Biochemist: The target is a bacterial stress-response A/B barrel domain-containing protein: MVKHIVMFKLKEEFNGKTARENAEEAKARAEQLKDLVPSVEKMEVVCNAPAADGTNYELALICDFQDMAGLDAYQKHPEHVKFGAFISQMRESRACIDYEY

The starting minibinder has 91 residues: NALKAEMIAVLPYLSNEYGAEFMKEMAEEMAEKLEGLAKEFAEAIIEGGQTDESYIQAVNNMSDEDFNEHYDEIMAAAMEYHRRYMDAQNQ

Where do they meet?

Structural biologist: At a mostly helical patch. From binder helix 1, E6 forms a salt bridge with target K82, while A9, V10 and Y13 gather around target A85. Helix 5 covers target K76, P78, V81 and K82. Every structure, gain, loss and tie here is computed rather than measured. Each mutant is compared with the parent sequence, the best binder so far.

Biochemist: Take Y to V at position 13, L to Y at 14 and H to D at 82. Y13 lies across target V81, G84, A85 and S88; L14 grazes target V81, and H82 target K76 and V81. True or false: these replacements favor binding.

Structural biologist: False; predicted binding falls sharply, with no reliable pose. Losing tyrosine's broad cover may matter, but no replacement is isolated.

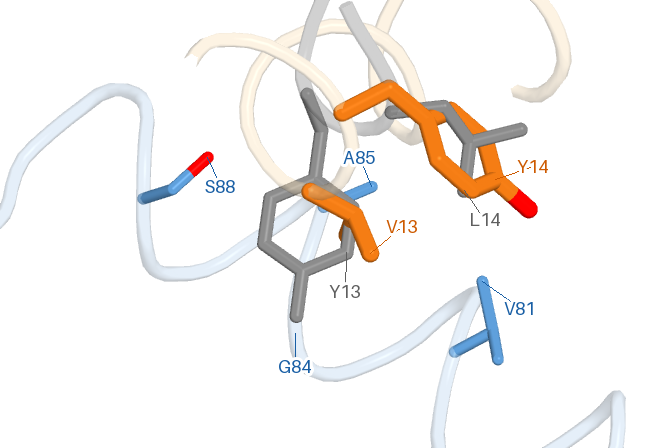
Y to V at 13 and L to Y at 14, overlaid on the parent pose (old side chains gray, new orange), with target V81, G84, A85 and S88 (blue). The close-ups each come from a single predicted structure, whose polar contacts are dashed; only those that persist from model to model count as bonds in the text.

Biochemist: M79 rests on target P78 and V81; binder Q91 has no stable contact. How do M to W at position 79 and Q to N at 91 look?

Structural biologist: Very poor; modelled binding deteriorates greatly, and placement becomes uncertain. Tryptophan may be too bulky here.

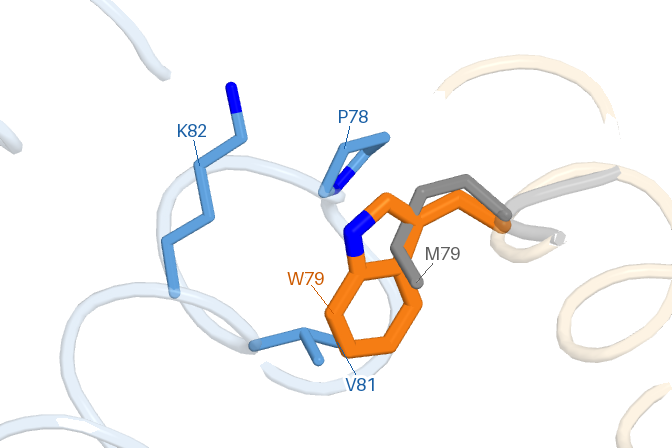
M to W at 79, overlaid on the parent pose, with target P78, V81 and K82.

Biochemist: D87 forms a salt bridge with target K76. How does D to N at position 87 fare?

Structural biologist: Worse, by prediction. A hydrogen bond replaces the bridge, and binder E17 pairs with target R91. Losing the charge may outweigh that gain in this sequence.

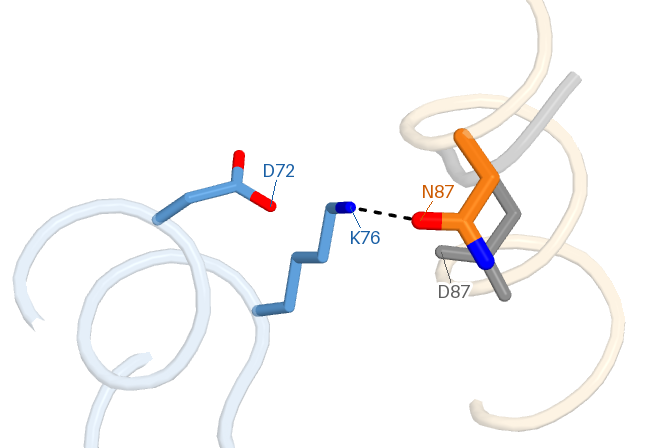
D to N at 87, with target D72 and K76.

Biochemist: True or false: D to E at position 87, replacing that same bridging residue, favors binding.

Structural biologist: False; it strongly disfavors predicted binding, leaving no dependable pose. The charge is preserved, so the extra length probably fits badly.

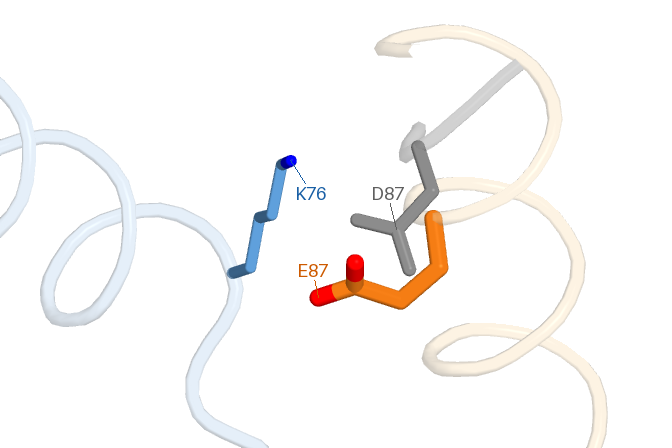
D to E at 87, with target K76.

Biochemist: M75 leans on target K82. How does M to F at position 75 look?

Structural biologist: Promising: computed binding improves. The ring reaches target P78 as well as K82, probably burying more nonpolar surface. F75 joins the parent sequence.

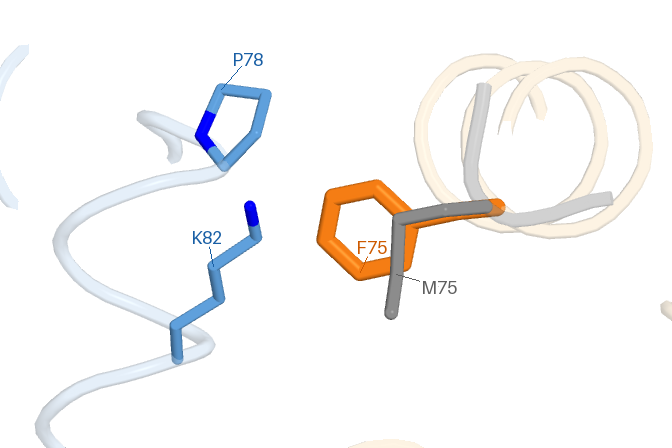
M to F at 75, with target P78 and K82.

Biochemist: Y13 covers the patch around target G84, and M86 meets target K76. How do Y to E at position 13 and M to R at 86 fare?

Structural biologist: Far worse in the prediction, with no trustworthy pose. Glutamate may bury a charge, and arginine may repel the lysine.

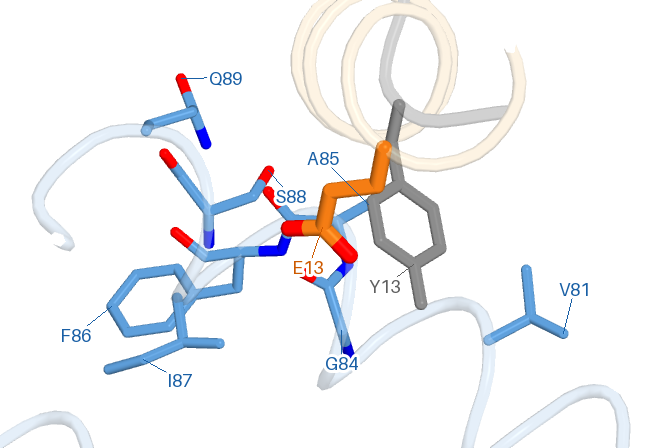
Y to E at 13, overlaid on the parent pose, with target V81 and G84 through Q89.

Biochemist: F41 and Y55, in binder helices 3 and 4, lack stable target contacts. Would F to L at position 41 with Y to H at 55 favor binding?

Structural biologist: No; expected binding drops steeply, and the pose is uncertain. Contacts don't explain this; perhaps these rings support the binder's fold.

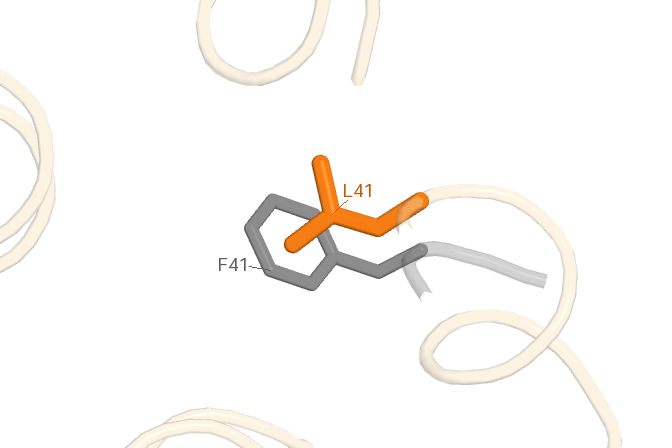
F to L at 41, with no target residue nearby.

Biochemist: How do S to K at position 15, H to F at 82 and R to I at 83 look? Only H82 has a steady partner, target K76.

Structural biologist: Promising: predicted binding improves, and all three enter the parent sequence. F82 presses against target K76 and V81, I83 brushes that lysine, and K15 stays free. Added nonpolar packing may be responsible.

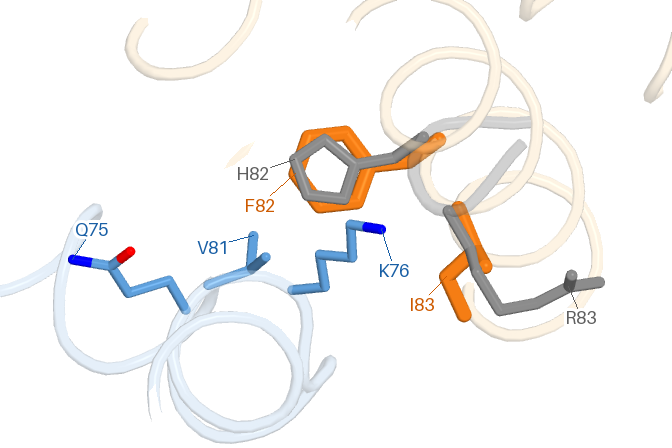
H to F at 82 and R to I at 83, with target Q75, K76 and V81.

Biochemist: A9 nestles against target A85 and Q89, and E17 pairs with target R91. How do A to V at position 9 and E to N at 17 fare?

Structural biologist: Much worse computationally, with no convincing placement. Valine may crowd the site, and asparagine cannot keep the salt bridge.

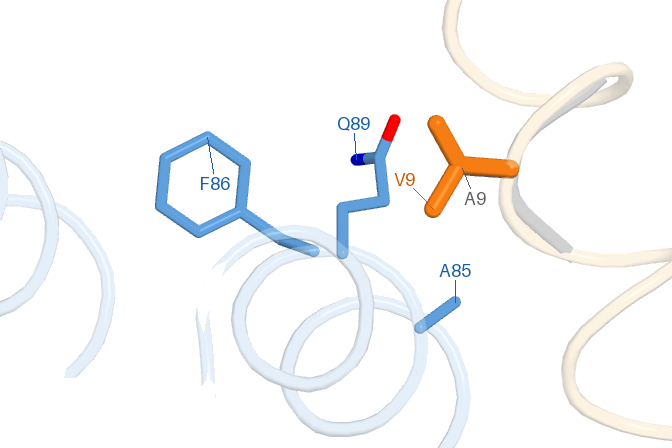
A to V at 9, overlaid on the parent pose, with target A85, F86 and Q89.

Biochemist: A5 has no lasting target contact. True or false: A to E at position 5 favors binding.

Structural biologist: False; predicted binding is essentially unaffected, probably because glutamate finds no partner either. A5 stays.

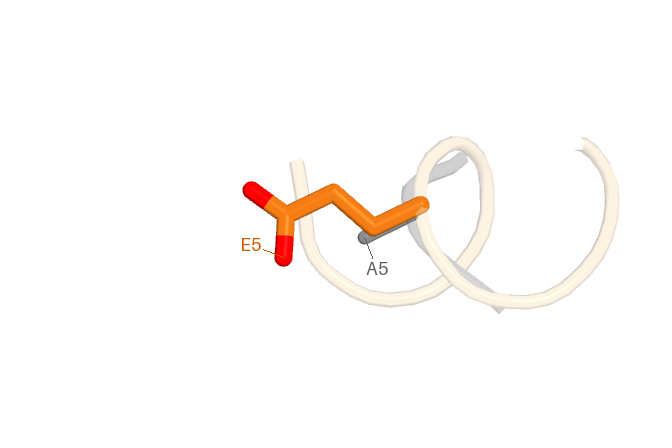
A to E at 5, with no target residue nearby.

Biochemist: V10 touches target A85, and M79 target P78 and V81. How do V to H at position 10 and M to E at 79 look?

Structural biologist: Very poor; computed binding plunges, with no reliable pose. Both put polar groups against nonpolar surface, a likely penalty.

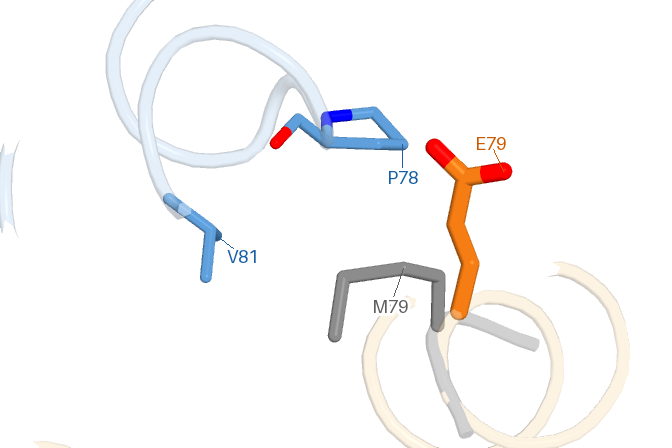
M to E at 79, overlaid on the parent pose, with target P78 and V81.

Biochemist: How does the mutant with V to T at position 59, F to H at 82 and N to H at 90 fare? V59 lacks a target partner, F82 meets target K76 and V81, and N90 hydrogen-bonds to target D72.

Structural biologist: It is predicted to fare worse. T59 remains unengaged, H82 loses target V81, and H90 merely skims target D72. Either loss could contribute.

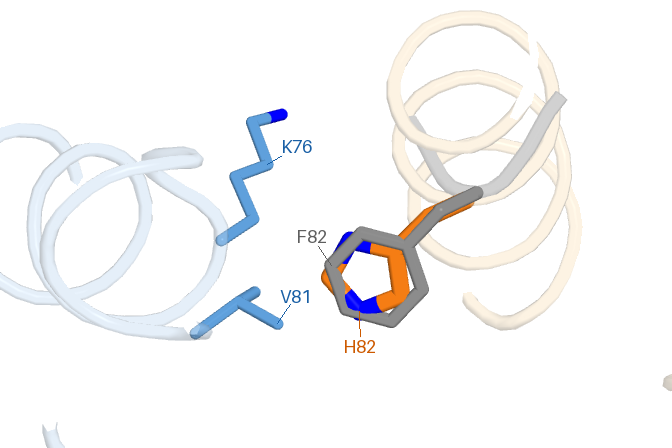
F to H at 82, with target K76 and V81.

Biochemist: True or false: N to H at position 90 alone, replacing target D72's partner, favors binding.

Structural biologist: False; modelled binding is about unchanged, so N90 stays. The contact disappears, suggesting it is dispensable and that the previous decline owes more to position 82 or 59.

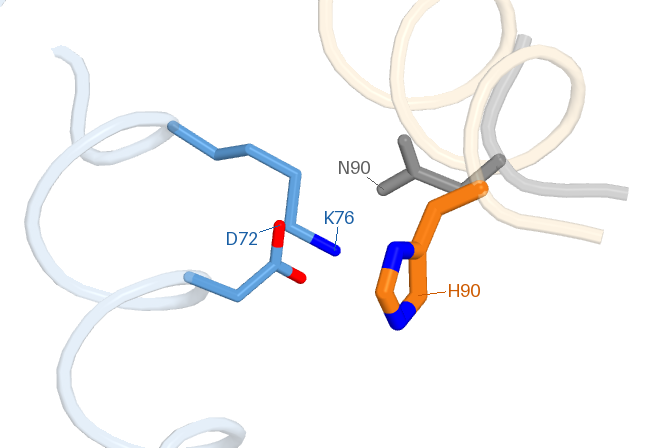
N to H at 90, with target D72 and K76.

Biochemist: How do V to I at position 10, F to I at 75 and F to Y at 82 look? V10 meets target A85, F75 target P78 and K82, and F82 target K76 and V81.

Structural biologist: Very poor; predicted binding deteriorates sharply, leaving no dependable pose. Shape may matter as much as nonpolar character, though the three effects cannot be separated.

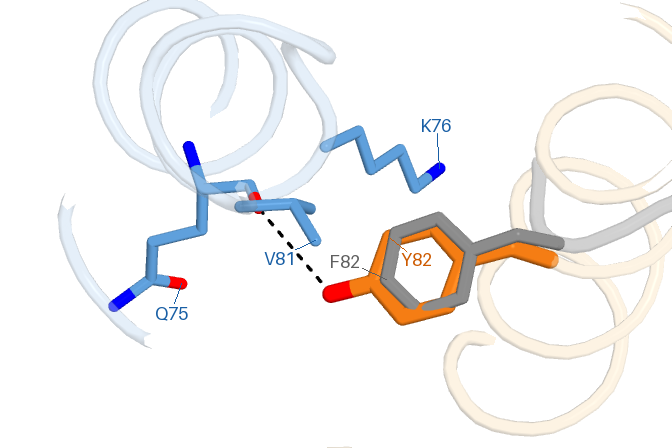
F to Y at 82, with target Q75, K76 and V81.

Biochemist: How do A to Q at position 9, L to F at 14 and N to H at 90 fare? A9 contacts target A85 and Q89, L14 just reaches target V81, and N90 hydrogen-bonds to target D72.

Structural biologist: Worse, by prediction. Q9 keeps both partners, F14 settles onto target V81, and H90 grazes target D72. These contacts don't readily explain the decline.

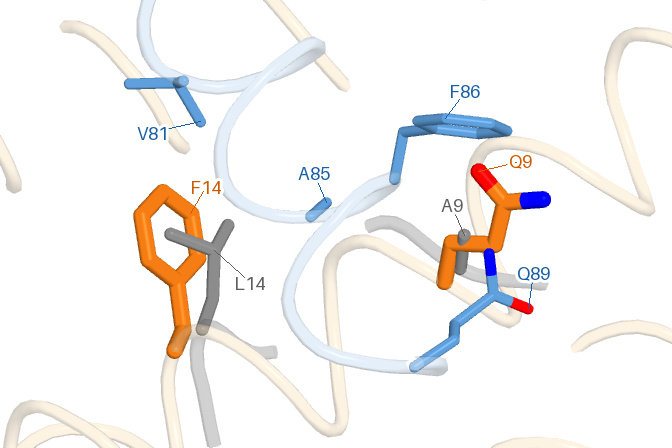
A to Q at 9 and L to F at 14, with target V81, A85, F86 and Q89.

Biochemist: P12 has no stable target partner, and D87 bridges to target K76. True or false: P to I at position 12 with D to N at 87 favors binding.

Structural biologist: True, as computed, and both join the parent sequence. I12 stays unengaged, while N87 hydrogen-bonds to target K76. Asparagine alone is unfavorable in the starting sequence, so removing proline may help by steadying helix 1, though the intervening replacements could also matter.

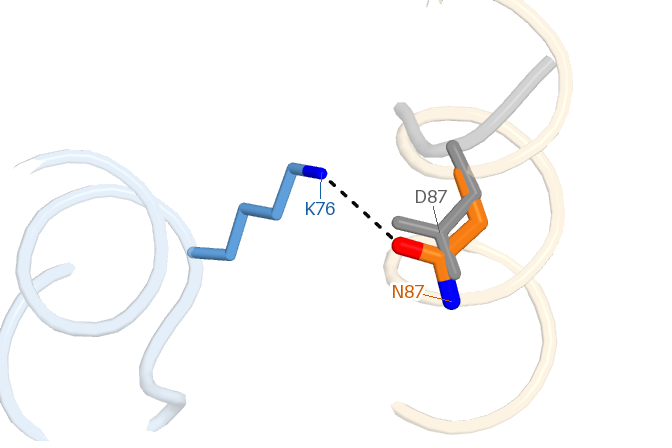
D to N at 87, with target K76.

Biochemist: M79 sits against target P78 and V81. How does M to D at position 79 look?

Structural biologist: Very poor; expected binding falls steeply, and placement is uncertain. A short, charged side chain probably cannot cover that nonpolar patch.

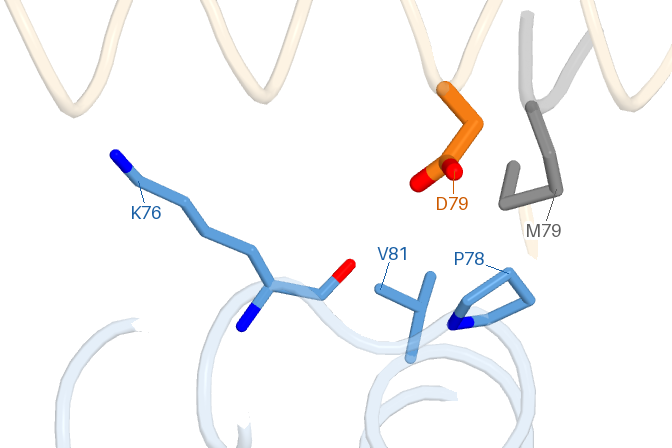
M to D at 79, with target K76, P78 and V81.

Biochemist: M86 lies along target K76. How does M to D at position 86 fare?

Structural biologist: Worse in the prediction. D86 still touches the lysine, but binder N87 loses its hydrogen bond to it. Aspartate may draw the lysine's tip away while covering its nonpolar stem less well.

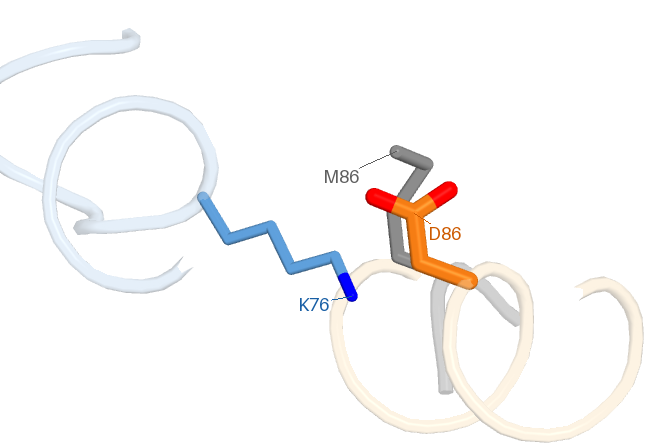
M to D at 86, with target K76.

Biochemist: I83 now rests on target P78. True or false: I to S at position 83 favors binding.

Structural biologist: False; it disfavors modelled binding. S83 loses target P78 and only brushes target K76, probably being too small and polar to cover the proline.

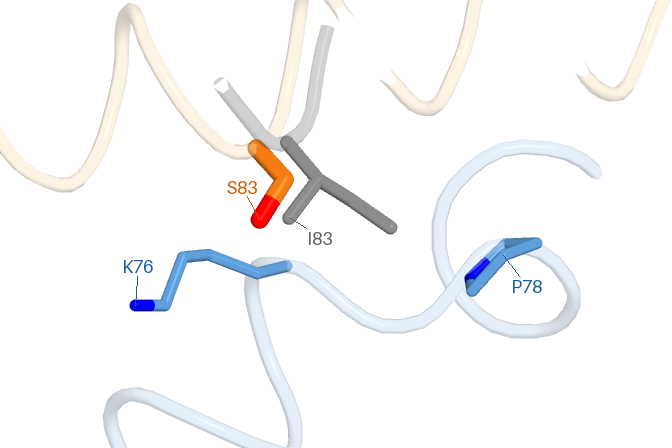
I to S at 83, with target K76 and P78.

Biochemist: Which sequence is best overall?

Structural biologist: The one carrying I12, K15, F75, F82, I83 and N87, predicted to bind far better than the start, with a confidently modelled interface: NALKAEMIAVLIYLKNEYGAEFMKEMAEEMAEKLEGLAKEFAEAIIEGGQTDESYIQAVNNMSDEDFNEHYDEIFAAAMEYFIRYMNAQNQ

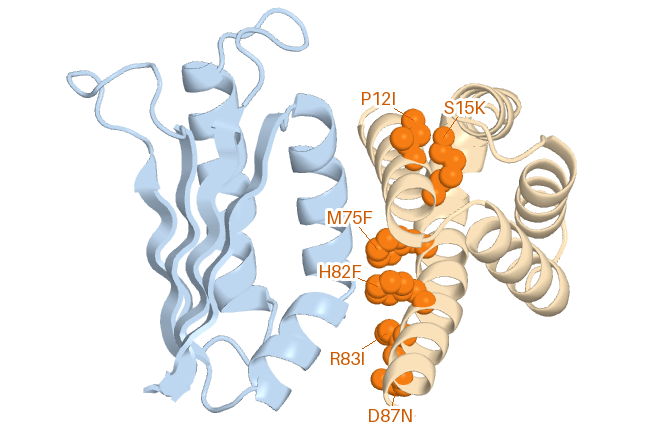
The final complex, target pale blue and binder pale orange, with side chains that differ from the start as orange spheres.

Biochemist: What does this target want from a binder?

Structural biologist: The predictions favor nonpolar cover over target K76, P78, V81 and K82, supplied by binder helix 5: phenylalanines at 75 and 82, methionines at 79 and 86, and isoleucine at 83. On helix 1, they favor small A9 and V10 and aromatic Y13 around target A85, and possibly no proline at 12. Polar contacts complete the interface: E6 with target K82, E17 with target R91, and N87 with target K76.

They disfavor aspartate at binder position 79 or 86, serine at 83 and glutamate at 87. Combined replacements also suggest caution about disturbing positions 9, 10 and 13, or F41 and Y55, which may support the fold.